# Mutating a minibinder against a DUF433 domain-containing protein

The starting design is a 77-residue, three-helix minibinder that lays its first helix against a mostly helical site on its target, a DUF433 domain-containing protein from the Bacteroidota/Chlorobiota group.

Target sequence: MSEQELLSRIKIVPGVCGGRPTVRGLRITVSNILELLAGGMTELKILEEYPYLEREDIQACLNYASRLSSFSSEPLAATQV

Starting design: SPPLTEEDIIIIAKFYIIIYRRRAEEARGELSEERAREIVEEELERFIQRYPEEERARIRRILRRAIERARRAAAAQ

Predicted complex (target, then binder):
Amino acid sequence: MSEQELLSRIKIVPGVCGGRPTVRGLRITVSNILELLAGGMTELKILEEYPYLEREDIQACLNYASRLSSFSSEPLAATQV
Amino acid sequence: SPPLTEEDIIIIAKFYIIIYRRRAEEARGELSEERAREIVEEELERFIQRYPEEERARIRRILRRAIERARRAAAAQ
């Protein structure tokens, strides 16, 4: 699956999770998924506990975070280029 | 492009923790868990340095909260 197809799984919808980035507009945020991974939960375990998620959704969360972390063009309001 | 939100900063912090946890696992013991934590904190401090001094305290508080939540999640597993 291409990076563009993965990115298309991340939705920012007003009124859904306070406008935070979500998986496909579902009531689960990118941050929720990343917290599980950062805590050591495997992708397999996550998919077992959240059966409405797909492996590509987890990949999409990681892709989204990776793009943010490289933010050469998107610093906070004040920047140190 | 719009500035990064507080949520974006939280996402970045969690991403760095994931990356360095995976690197520690790949190192098969050559990278201690303590050293992996140090590397994450070093990377996050480099991230903070991209911002003006007056913003750094706020960003550190956001990052510290994100790290603590992730560590609590790990302890619960």

On binder helix 1, I11, I12, F15 and I18 cover a largely nonpolar patch that includes target V30, L34, L37, L62, A65 and L68. Salt bridges surround it: binder E7 pairs with target R20, binder K14 and R69 with target E35, and binder R22 with target E43.

All structures here are modeled, and every binding effect is a prediction rather than a measurement. Each variant is made from the best design so far, called the baseline, and compared with it.

## Q49→A

Binder Q49 sits on helix 2 and has no consistent contact with the target. In summary, Q49→A is predicted to be a neutral change. Alanine makes no lasting contact either, so trimming this side chain probably takes nothing from the interface. The baseline keeps Q49.

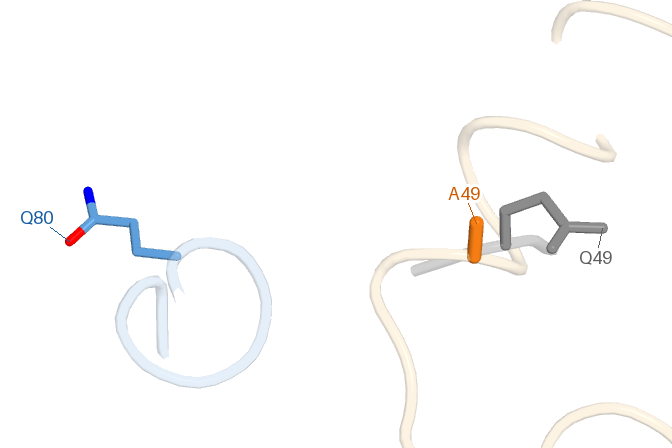
Q49→A near target Q80, with the old side chain in gray, the new one in orange and the target in blue. Throughout, dashed lines are the polar contacts of just the one model drawn; the description keeps to bonds found in a majority of the models.

## R69→P

Binder R69, on helix 3, forms a salt bridge with target E35. Modeling R69→P suggests essentially unchanged binding. Proline only grazes E35, and the pose shifts, breaking the bridge from binder E7 to target R20 and separating binder A74 from target G39. Proline also tends to disrupt helices, so the lack of a penalty is unexplained. R69 stays.

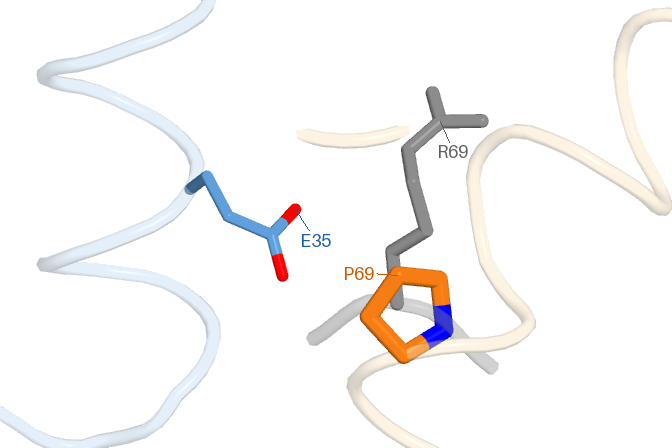
R69→P beside target E35.

## F15→L

The ring of binder F15, on helix 1, rests against target L62, A65, S66 and S69. The modeled complex bearing F15→L is likely no tighter or looser than the baseline. Leucine reaches only A65 and S66, and binder I11 loses touch with target Y64. A smaller nonpolar side chain appears adequate in this background, but the mutation is not carried forward.

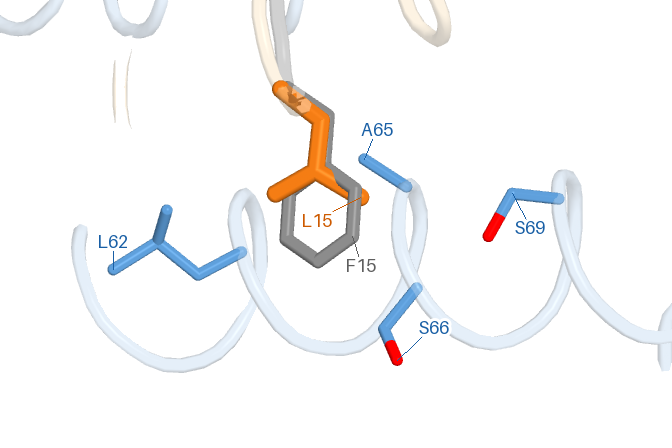
F15→L with target L62, A65, S66 and S69.

## Q77→F

Q77, the binder's C-terminal residue, lies against target M41 and hydrogen-bonds to its backbone. The computed verdict on Q77→F is about the same binding. Phenylalanine cannot make a side-chain hydrogen bond and finds no stable partner, while binder I11 again loses target Y64. Contacts at this presumably mobile chain end may count for little here. Q77 is retained.

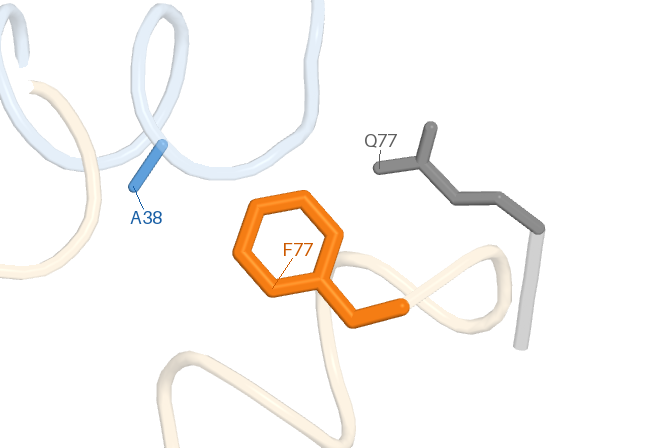
Q77→F near target A38, with the old binder laid onto the new pose.

## R22→H

Binder R22 reaches from helix 1 to form a salt bridge with target E43. In the models, the R22→H variant binds about as favorably as the baseline. Histidine, shorter and mostly uncharged, gives up the bridge, while binder Y16 picks up a contact with target S69. Either the bridge is worth little or the new contact offsets its loss. R22 stays.

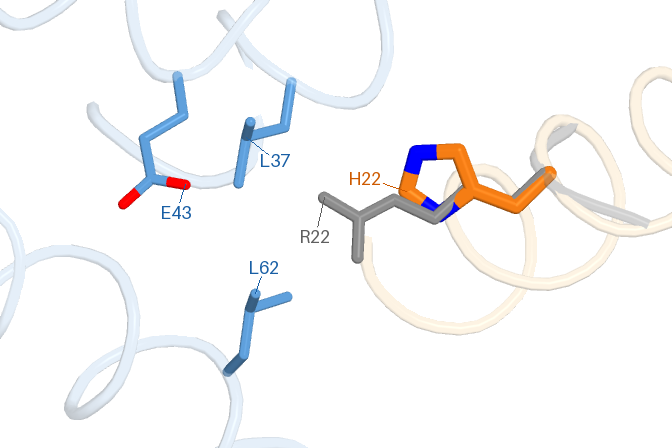
R22→H with target L37, E43 and L62.

## Y51→I

Binder Y51, in the loop after helix 2, leans on target P75 and L76. The Y51→I variant brings no predicted gain and no loss. Isoleucine has no persistent target contact, but neighboring binder R50 gains a hydrogen bond to the backbone of target S70. The tyrosine's packing seems dispensable or easily compensated, and the starting design remains the baseline.

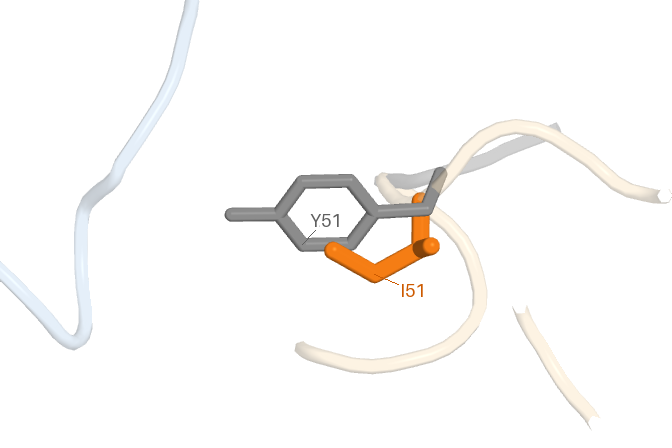
Y51→I, with the old binder laid onto the new pose and no target residue near enough to draw.

## D8→E

Binder D8, early in helix 1, touches target L68. In summary, D8→E is a predicted improvement. Glutamate touches the same leucine, and binder I11 loses target Y64, so the contacts do not account for the gain. Glutamate generally suits a helix better than aspartate, and its extra methylene may let it lie along L68 with its charge in water. E8 enters the baseline.

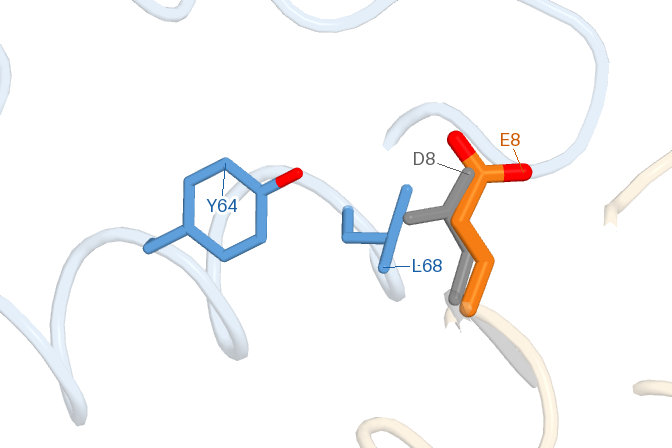
D8→E beside target Y64 and L68.

## K14→L

Binder K14, on helix 1, hydrogen-bonds to the side chain and backbone of target S31, lies against L34 and E35, and forms a salt bridge with E35. Modeling K14→L suggests better binding to the target.

Leucine gives up those polar bonds and fits against S31, L34 and E35. Elsewhere, binder E7 gains a hydrogen bond to target S31, binder R22 regains its bridge to target E43, and binder A70 meets target A38, while binder R50 loses a hydrogen bond to the backbone of target S69. Leucine plausibly extends the nonpolar face over L34 without the cost of stripping water from a lysine. L14 joins E8 in the baseline.

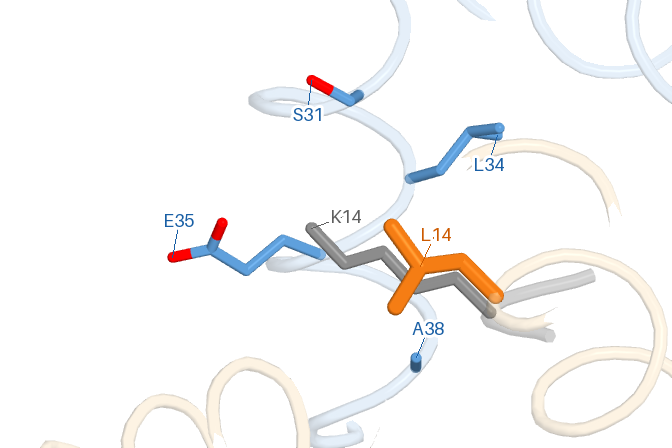
K14→L with target S31, L34, E35 and A38.

## F15→L with E8 and L14 in place

Binder F15 now contacts target L62, A65 and S66. The modeled complex bearing F15→L is likely looser than the baseline. As before, leucine holds A65 and S66 but falls short of L62. The ring's reach may matter more once the neighboring positions have changed, a reminder that a neutral result need not transfer between backgrounds. F15 stays.

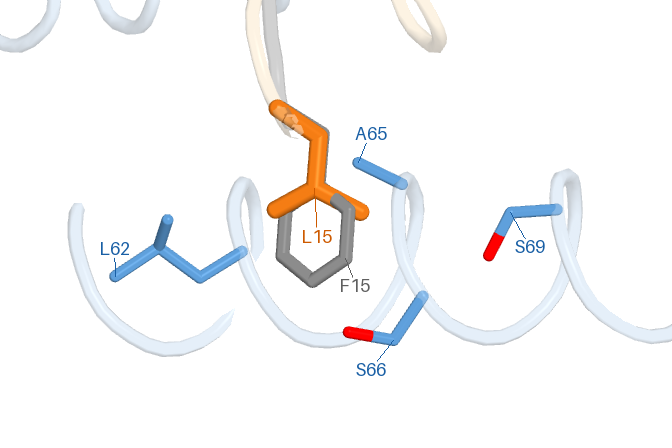
F15→L among target L62, A65, S66 and S69.

## A73→L

Binder A73, on helix 3, touches target E35. The computed verdict on A73→L is essentially unchanged binding. Leucine touches the same residue, and binder A70 loses its contact with target A38. Extra nonpolar bulk probably has little to offer beside a charged glutamate. The baseline keeps A73.

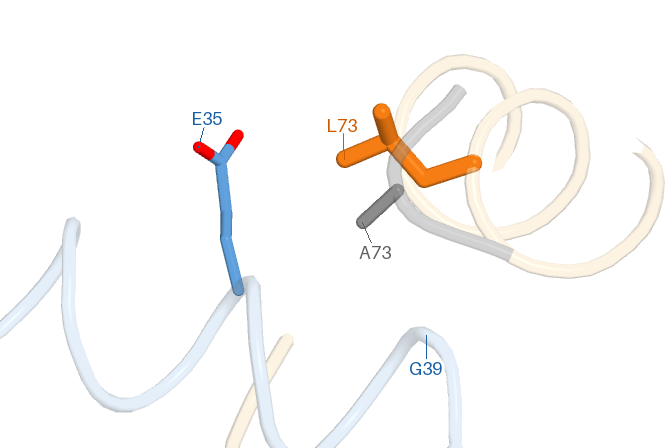
A73→L beside target E35 and G39.

## E7→R

Binder E7, near the start of helix 1, lies against target R20 and hydrogen-bonds to target S31. In the models, the E7→R variant binds far less favorably than the baseline. Arginine finds a hydrogen bond to the backbone of target G18 and still touches R20, but this puts two positive charges close together. Binder I11 also loses target V30 and S31. Repulsion likely unsettles this end of the helix, and the mutation is dropped.

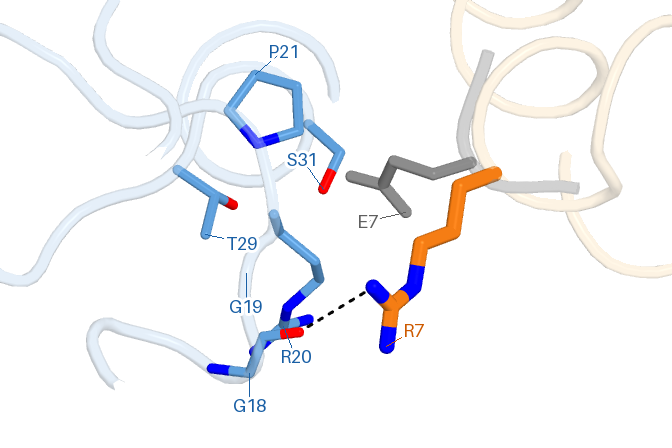
E7→R with target G18, G19, R20, P21, T29 and S31.

## E8→I

Binder E8, on helix 1, rests on target L68. The E8→I variant is one to drop, with much worse predicted binding. Isoleucine still touches L68, so the contacts leave the loss unexplained. Since aspartate, glutamate and isoleucine all reach that leucine, the position may be partly exposed and prefer a flexible, charged side chain to a branched, nonpolar one.

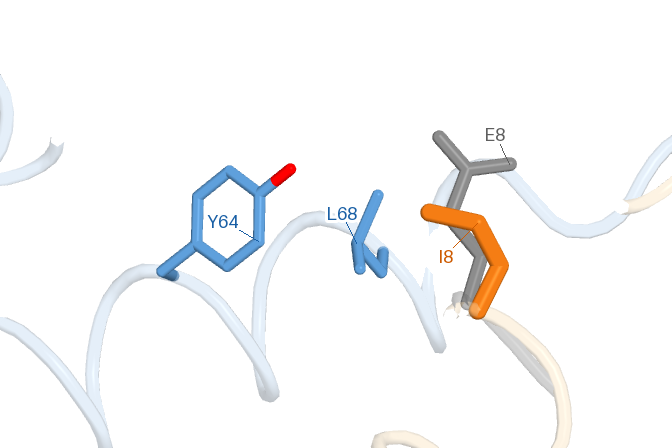
E8→I beside target Y64 and L68.

## I11→E

Binder I11, on helix 1, nestles among target V30, S31, L34, Y64, A65 and L68. In summary, I11→E is a large predicted setback. Glutamate keeps V30, S31 and L34 but loses Y64, A65 and L68. The likely cost is both the lost packing and a charge placed in a mostly nonpolar pocket with no partner to balance it. I11 stays.

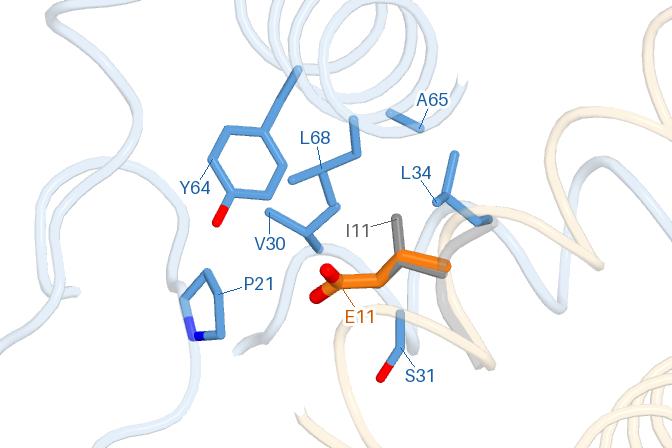
I11→E among target P21, V30, S31, L34, Y64, A65 and L68.

## Q77→L

In the current baseline, the binder's terminal Q77 hydrogen-bonds to the backbone of target G39. Modeling Q77→L suggests poorer binding. Leucine loses that bond and merely brushes target M41. The polar contact may help in this background, although the earlier tolerance of phenylalanine argues against a general need for it. Q77 is retained.

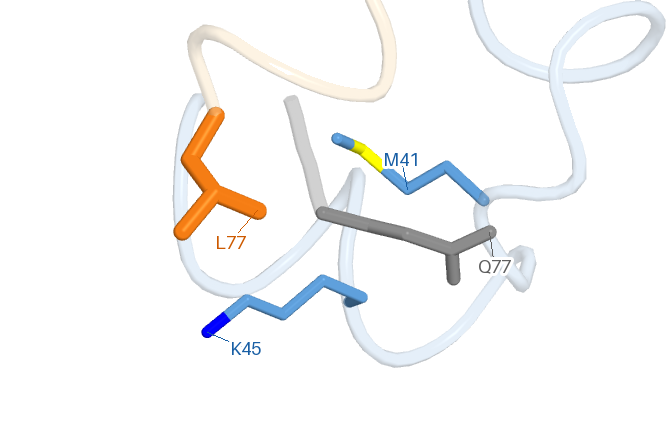
Q77→L near target M41 and K45, with the old binder laid onto the new pose.

## L63→M

Binder L63 lies on helix 3 and makes no sustained contact with the target. The modeled complex bearing L63→M is likely tighter than the baseline. Methionine does not engage the target either, so no direct contact explains the gain. Its flexible, unbranched side chain might adjust how the binder's helices fit together behind the binding face. M63 is carried forward.

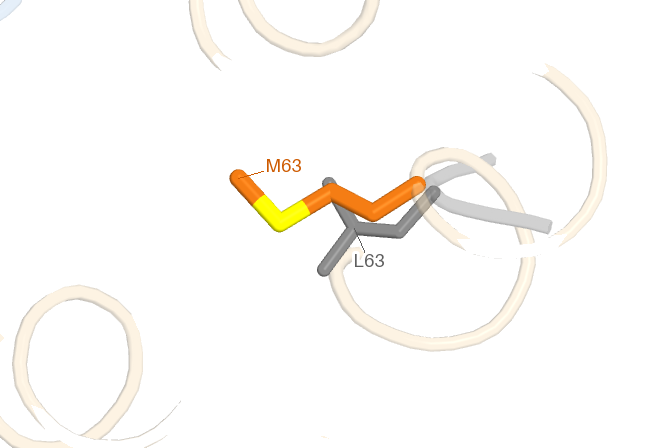
L63→M, with no target residue close enough to show.

## E7→T

Binder E7 still touches target R20 and hydrogen-bonds to target S31. The computed verdict on E7→T is about the same binding. Threonine stays against R20 without the hydrogen bond, and binder I11 and L14 both lose contact with S31. Taken with the arginine variant, this suggests that avoiding a positive charge here matters more than supplying a negative one. E7 stays.

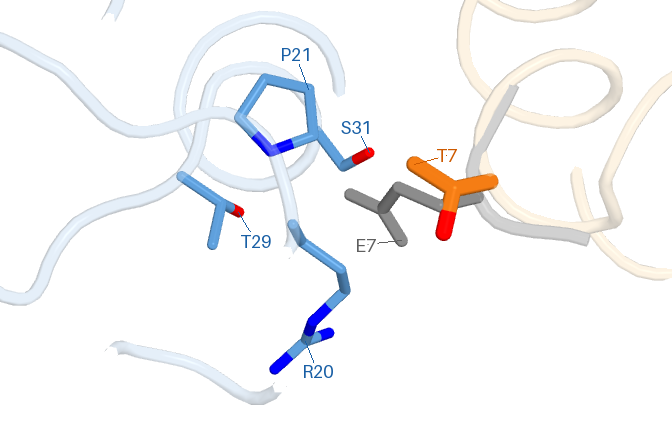
E7→T with target R20, P21, T29 and S31.

## Y51→Q

The binder's loop residue Y51 now lies against target S72. In the models, the Y51→Q variant binds about as favorably as the baseline. Glutamine holds no regular contact with the target. As with isoleucine earlier, removing the ring has little effect, which suggests a peripheral role for this position. The baseline keeps Y51.

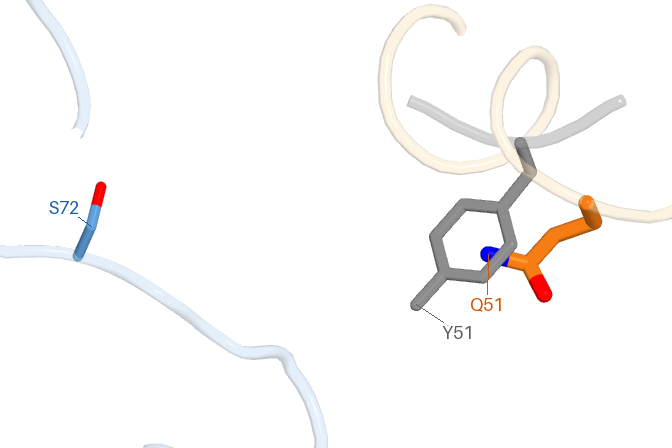
Y51→Q near target S72.

## D8→E + K14→L + L63→M

The best design overall carries D8→E + K14→L + L63→M. It is predicted to bind far better than the starting design, and its interface is modeled with confidence.

Final design: SPPLTEEEIIIIALFYIIIYRRRAEEARGELSEERAREIVEEELERFIQRYPEEERARIRRIMRRAIERARRAAAAQ

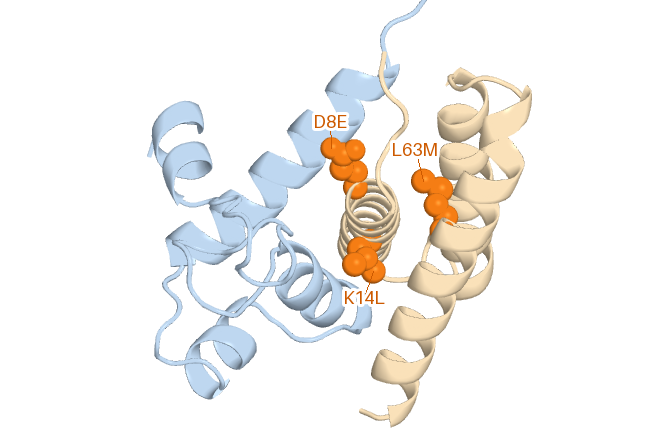
The whole final complex, with the target in pale blue, the binder in pale orange and the side chains from D8→E + K14→L + L63→M as orange spheres.

## What this target wants from a binder

The predictions favor a nonpolar face on binder helix 1, formed by I11, I12, L14, F15, I17 and I18, over the target patch around L34, A38, L62, A65 and L68. Binder position 11 calls for a hydrophobic side chain, and position 14 does better with leucine than with lysine despite the lysine's polar bonds. At position 15, phenylalanine, which reaches target L62, is safer than leucine.

Around that face, the models favor glutamate at binder position 8, accept glutamate or threonine at 7, and prefer glutamine to leucine at 77. They also favor methionine at 63, for reasons the contacts do not show. Binder positions 22, 49, 51, 69 and 73 tolerate the mutations tried without benefiting from them.

The largest predicted losses mark what to avoid in the binder: a positive charge at position 7 beside target R20, isoleucine at position 8, and a negative charge in the pocket that holds position 11.